Engineer: A leucine sits exposed on a strand of the target, UPF0235 protein EHM70_12450 from Chloroflexota, where a nanobody is modelled to meet it.

Target: MKGAALAVRVTPRASRNEIVEVLTDGTVKVRLTAPPVEGKANDALVDFLSNVLEVPPSRIEIVAGSTGRDKLVSIIDMDAETVHAKILQHLS

Starting nanobody: QLQLVESGGGLVQAGGSMRLSCAASGSISGYFMGWHRQAPGKQRELVAAILGTTPFYDDSVKGRFTISRDNTKNTVYLQMNSLKVEDTAVYYCARFSPYGTLNDYWGQGTQVTVSS

Predicted starting complex, target first:
Amino acid sequence: MKGAALAVRVTPRASRNEIVEVLTDGTVKVRLTAPPVEGKANDALVDFLSNVLEVPPSRIEIVAGSTGRDKLVSIIDMDAETVHAKILQHLS
Amino acid sequence: QLQLVESGGGLVQAGGSMRLSCAASGSISGYFMGWHRQAPGKQRELVAAILGTTPFYDDSVKGRFTISRDNTKNTVYLQMNSLKVEDTAVYYCARFSPYGTLNDYWGQGTQVTVSS
Repeated sequence: MKGAALAVRVTPRASRNEIVEVLTDGTVKVRLTAPPVEGKANDALVDFLSNVLEVPPSRIEIVAGSTGRDKLVSIIDMDAETVHAKILQHLS
Repeated sequence: QLQLVESGGGLVQAGGSMRLSCAASGSISGYFMGWHRQAPGKQRELVAAILGTTPFYDDSVKGRFTISRDNTKNTVYLQMNSLKVEDTAVYYCARFSPYGTLNDYWGQGTQVTVSS
């Protein structure tokens, strides 16, 4: 089964949605305009990644860390190399 | 290749505690290390993972389980407190890339049985 796992660190209440950097341990730092309310930030992250990766939101799941800034995200039906390349293409 | 060996499983009463260990034959630095579990008739599911010093937990275990690692011993731990019957499963240690699943290594698993 094709898939990828991403460690994502979210900063909410930012001025825009953006990928800020990829840390040396592979963590993807993301800023979101959404408020730091668990459901809203999570929904915004899934929508943002859906646009970045060009996949439906149904293929993106937060599998751990739902209640914190550090989230483990699963992407279904896209290989890790492609996910990584798309993340780098959107690095601001 | 990398080998992962779990230990510490067994039988425990509900409300009890248990600590699992996962010894790796090589470096775990820079990788996700994780614990998954598989109950009879169910799919294997993520329980906890750790990247660097940052832990991640499934909601069903948050506040009860603690994942940790000792990179100098190439060992990962899962401290399980307030155990419930529904925690009964085979627990697997895994190493995987922060960018995907291409380099997954799994242990053989250790049985945890929680009795009421």

Analyst: Every structure and effect on binding here is computed, not measured. Numbering is sequential along each chain, without an antibody scheme. That leucine is Leu72, and the binder's Phe32 and Phe56 both rest against it.

Engineer: What happens with the binder edits F32T/T54S/P98R?

Analyst: Phe32 in CDR1 lies against target Ala7 and Leu72, Thr54 in CDR2 meets Asp70, and Pro98 in CDR3 grazes Ala5 and Asp25. Predicted affinity is lower for this variant. It has no reliable pose, and no single edit can be blamed.

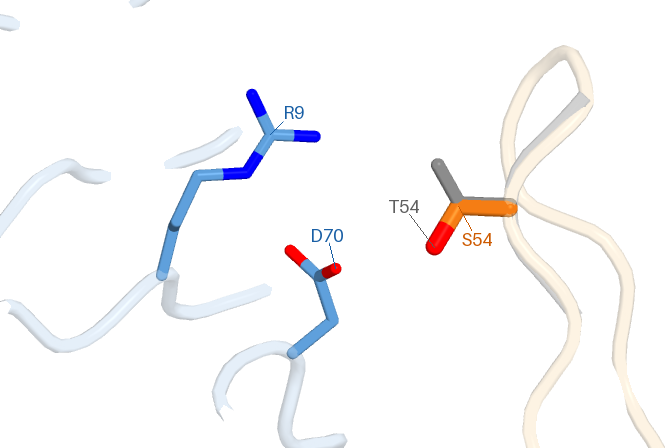
T54S is overlaid on the earlier pose, with the old side chain gray, the new one orange, and target Arg9 and Asp70 blue. Each close-up shows one of several predicted models, with close polar atoms joined by dashes; the discussion ignores those that don't recur across predictions.

Engineer: And T101S?

Analyst: Thr101 in CDR3 only brushes target Gly3. The edit is predicted to improve binding, so this variant becomes the working design. Serine brushes Gly3 too, and the contacts don't explain the gain.

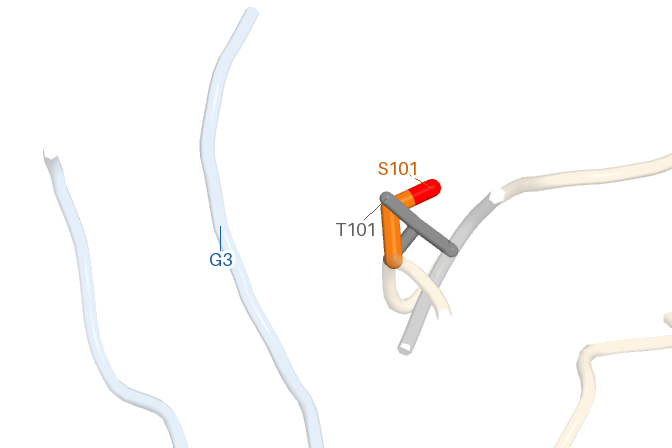
T101S is shown beside target Gly3.

Engineer: What about A49R?

Analyst: Ala49 in CDR2 just reaches target Leu72. The modelled interaction gets far weaker. No dependable pose emerges, but a long, charged side chain probably fits poorly beside that hydrophobic leucine.

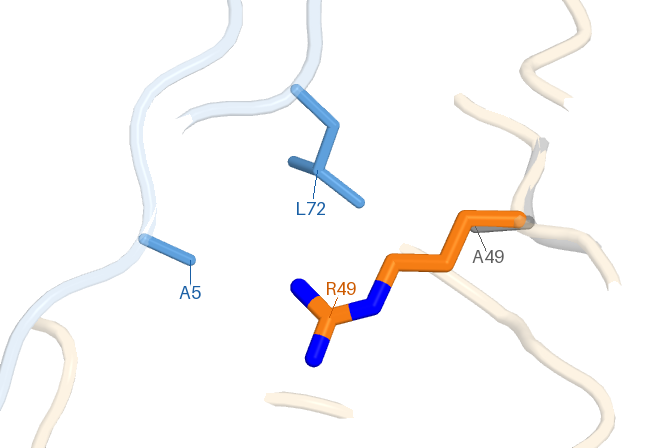
A49R is overlaid on the earlier pose near target Ala5 and Leu72.

Engineer: How does G100P fare?

Analyst: Gly100 in CDR3 makes a backbone-to-backbone hydrogen bond with target Ala5. Proline is computed to be highly unfavorable. The binder's placement becomes uncertain. Proline restricts the backbone and has no amide hydrogen, either of which could upset that pairing.

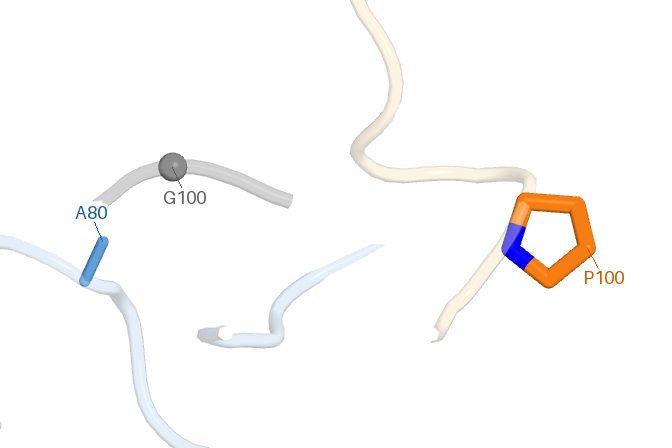
G100P is overlaid on the earlier pose near target Ala80.

Engineer: And G100Y?

Analyst: This replaces the same glycine, bonded to target Ala5, and the variant is expected to be a weaker binder. Tyrosine leans on target Ala4 and Ala5, but the hydrogen bond disappears, as does binder Phe96's contact with Ala5. The new packing apparently doesn't repay those losses.

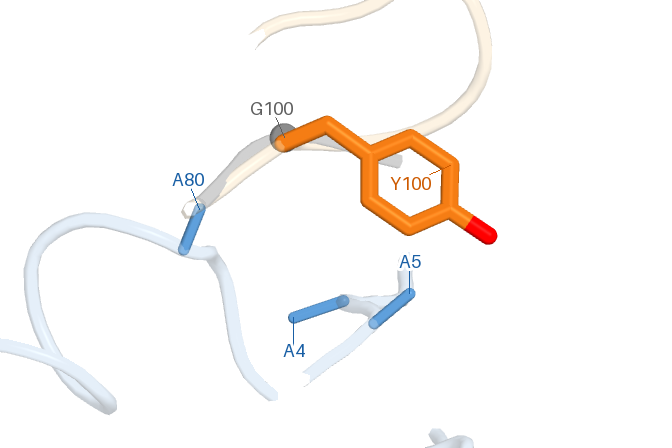
G100Y appears with target Ala4, Ala5 and Ala80.

Engineer: What does G100A do?

Analyst: It adds only a methyl group to the glycine that pairs with target Ala5. Predicted affinity is lower. Alanine skims target Gly3, Ala4, Ala5 and Ala80 without making the bond, which suggests the pairing needs glycine's flexibility or close approach.

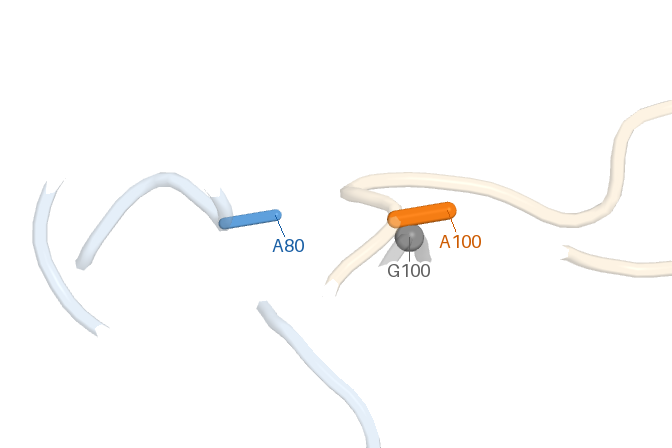
G100A is shown near target Ala80.

Engineer: What about L51V/P98I/Y99F?

Analyst: In the working design, Leu51 of CDR2 lightly touches target Ala7, Asp25 and Thr27. Binder Pro98 grazes Ala5, Asp25 and Gly26, while Tyr99 in CDR3 rests on Leu6 and His84. Predicted affinity is about the same, and the edits aren't kept.

Val51 settles against target Ala7, Ile98 has no consistent partner, and Phe99 meets target Val22, Gly26 and His84. Binder Leu102 gains contact with target Gly3, while framework Lys62 loses its hydrogen bond to target Thr67. Gains and losses may cancel.

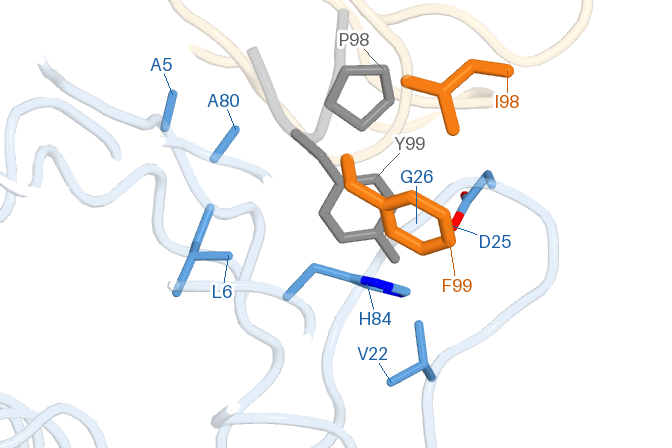
Y99F and P98I appear with target Ala5, Leu6, Val22, Asp25, Gly26 and His84.

Engineer: And A49Y/Y99L/G100W?

Analyst: Ala49 sits at the edge of target Leu72, Tyr99 lies on target Leu6 and His84, and Gly100 bonds to target Ala5. The combination is predicted to impair binding severely. It yields no trustworthy pose. Losing the glycine is a plausible contributor, given the single edits there, but the three effects can't be separated.

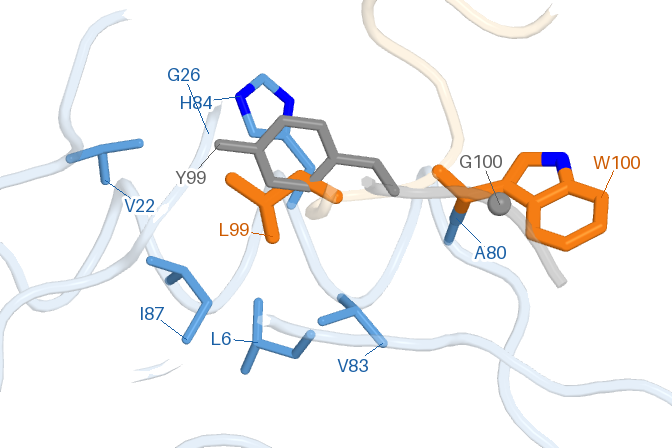
Y99L and G100W appear with target Leu6, Val22, Gly26, Ala80, Val83, His84 and Ile87.

Engineer: How does G100F compare?

Analyst: Again the starting point is glycine's backbone bond to target Ala5. The modelled interaction gets weaker. Phenylalanine merely grazes target Ala80, and both the bond and binder Phe96's packing on Ala5 are lost. As with tyrosine, the ring seems to disturb how the loop sits.

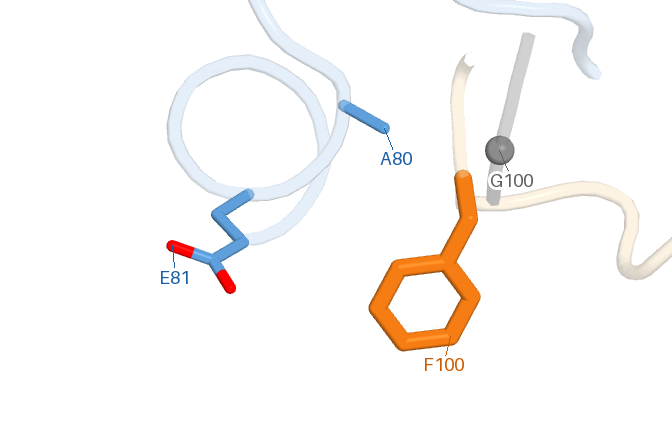
G100F is shown with target Ala80 and Glu81.

Engineer: What happens with F56L?

Analyst: Phe56 in CDR2 spans target Ala7, Asp70, Lys71 and Leu72. The variant is expected to be a much weaker binder. It can't be placed with confidence. Leucine is still hydrophobic, so the broad, flat ring is probably what suits this strand surface.

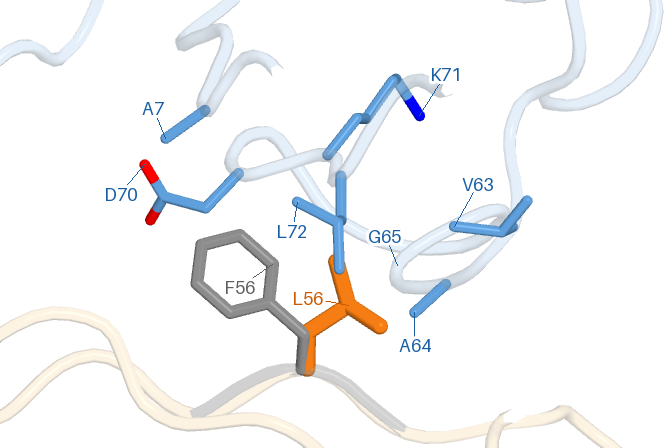
F56L is overlaid on the earlier pose among target residues including Ala7, Asp70, Lys71 and Leu72.

Engineer: And G52S?

Analyst: Gly52 in CDR2 has no lasting contact with the target. Predicted affinity is higher with serine, which joins Ser101 in the working design. Ser52 nestles against Asp25 in a target loop, likely filling a small gap with a polar group that suits an acidic neighbor.

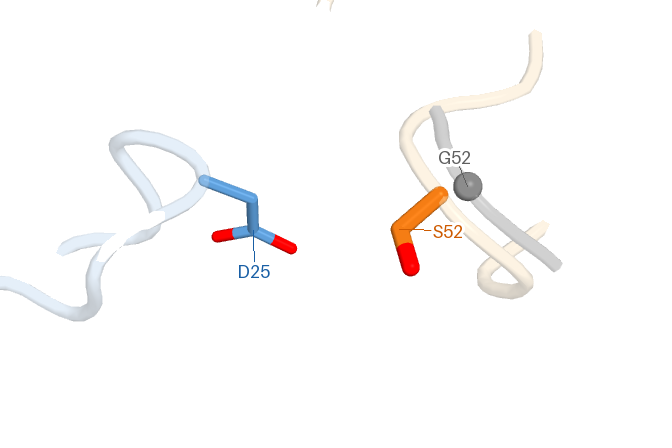
G52S is shown beside target Asp25.

Engineer: What about F56H?

Analyst: This swaps the ring covering target Ala7, Asp70, Lys71 and Leu72. The edit is computed to be strongly unfavorable. No reliable pose results. Histidine is flat but smaller and more polar, so, taken with leucine, it suggests the position needs both ring shape and hydrophobicity.

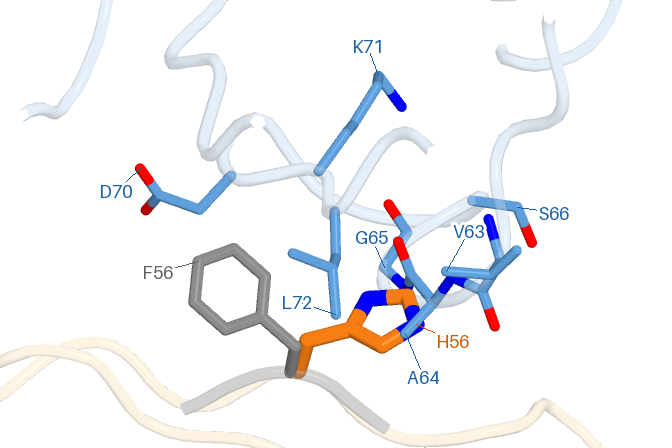
F56H is overlaid on the earlier pose among target residues including Val63, Asp70, Lys71 and Leu72.

Engineer: How does F96L fare?

Analyst: Phe96 in CDR3 presses on target Ala5. Predicted affinity is far lower with leucine. The pose is unresolved, but alanine offers only a methyl group, and covering it may take phenylalanine's reach.

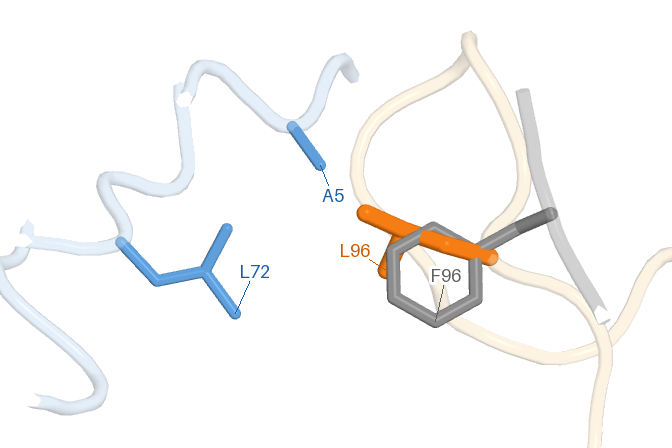
F96L is overlaid on the earlier pose near target Ala5 and Leu72.

Engineer: And L51V by itself?

Analyst: Leu51 now rests against target Asp25. The modelled interaction gets much weaker. There is no dependable pose, though the shorter, beta-branched valine may fail to reach that loop. The earlier variant containing L51V made little difference, but it carried two other edits and still had Gly52, so context seems to matter.

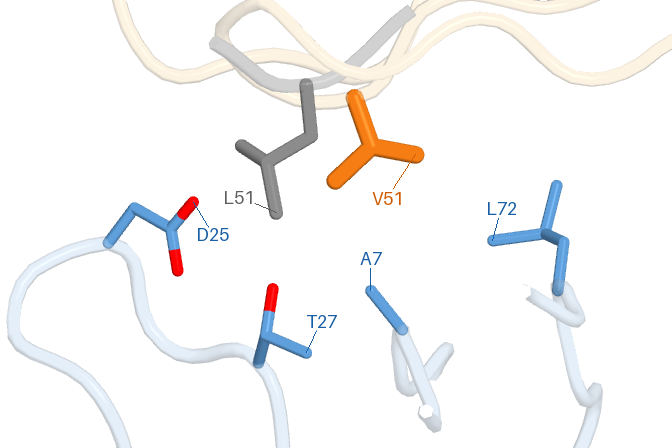
L51V appears with target Ala7, Asp25, Thr27 and Leu72.

Engineer: What does L51H do?

Analyst: It replaces the same leucine on target Asp25, and is predicted to impair binding greatly. Histidine keeps that packing and even hydrogen-bonds to Asp25's backbone. However, binder Phe56 loses target Ala7, and binder Tyr57 loses its backbone bond with target Gly65. The new bond may come at the price of shifting CDR2.

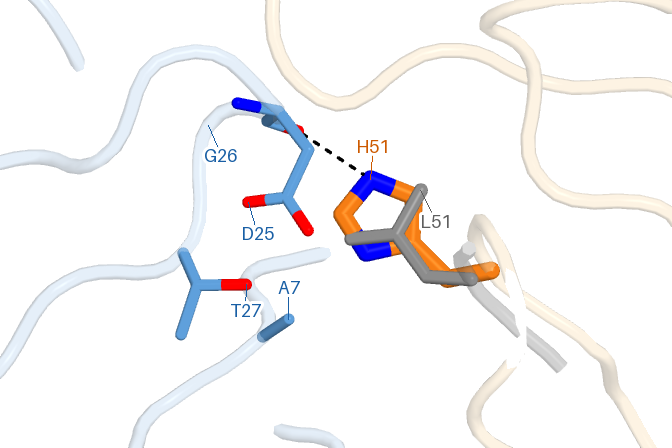
L51H appears with target Ala7, Asp25, Gly26 and Thr27.

Engineer: What about S97R/S101T/L102F?

Analyst: All lie in CDR3. Ser97 and Leu102 have no stable target contacts, and Ser101 brushes target Gly3. This variant is expected to be a stronger binder and becomes the working design.

Arg97 finds no steady partner, and the restored Thr101 still skims Gly3. Phe102 lies against target Met1, Ala5, Val63, Leu72 and Ser74, while binder Tyr99 gains a hydrogen bond to target Gly26's backbone. Covering that mostly hydrophobic patch with a ring is a plausible explanation, though no variant isolates it.

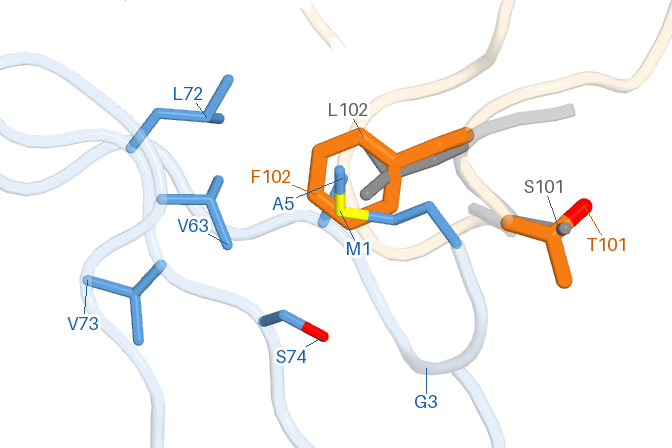
L102F and S101T appear with target Met1, Gly3, Ala5, Val63, Leu72, Val73 and Ser74.

Engineer: Which design ranks best overall?

Analyst: That one, which differs from the start by G52S/S97R/L102F. Its predicted affinity is far higher than the start's, and its interface is modelled with confidence.

Final nanobody: QLQLVESGGGLVQAGGSMRLSCAASGSISGYFMGWHRQAPGKQRELVAAILSTTPFYDDSVKGRFTISRDNTKNTVYLQMNSLKVEDTAVYYCARFRPYGTFNDYWGQGTQVTVSS

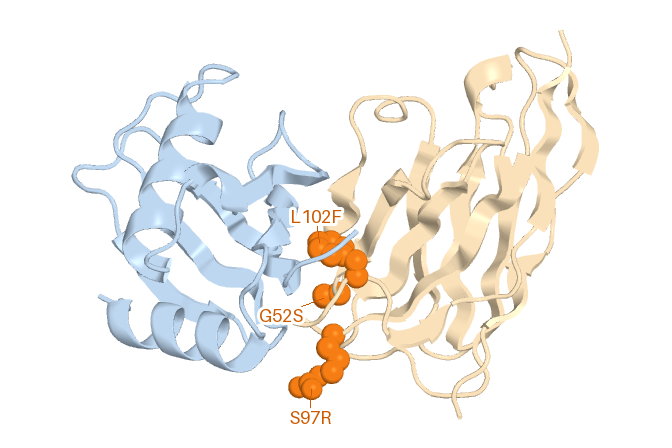
The whole final complex shows the target in pale blue, the binder in pale orange, and side chains differing from the start as orange spheres.

Engineer: So what does this target want from a binder?

Analyst: The predictions favor aromatic rings over the target's strands around Ala5, Ala7 and Leu72. Single edits support binder Phe56 and Phe96, while the case for Phe32 and Phe102 rests on contacts and combined edits. Binder Tyr99 extends that coverage to the helix bearing target Ala80, Val83 and His84.

They also favor backbone pairing, from binder Tyr99 and Gly100 to target Ala5 and from binder Tyr57 to target Gly65. Leucine at binder position 51 and a small serine at 52 suit the target's Asp25 loop. Binder Thr54, Asp59 and Lys62 add hydrogen bonds to target Arg9, Ser66 and Thr67, respectively.

They disfavor replacing the binder's Gly100, shrinking Phe56 or Phe96, putting arginine at 49, or swapping Leu51 alone for valine or histidine. A new contact is unlikely to raise predicted affinity if it costs an existing backbone bond.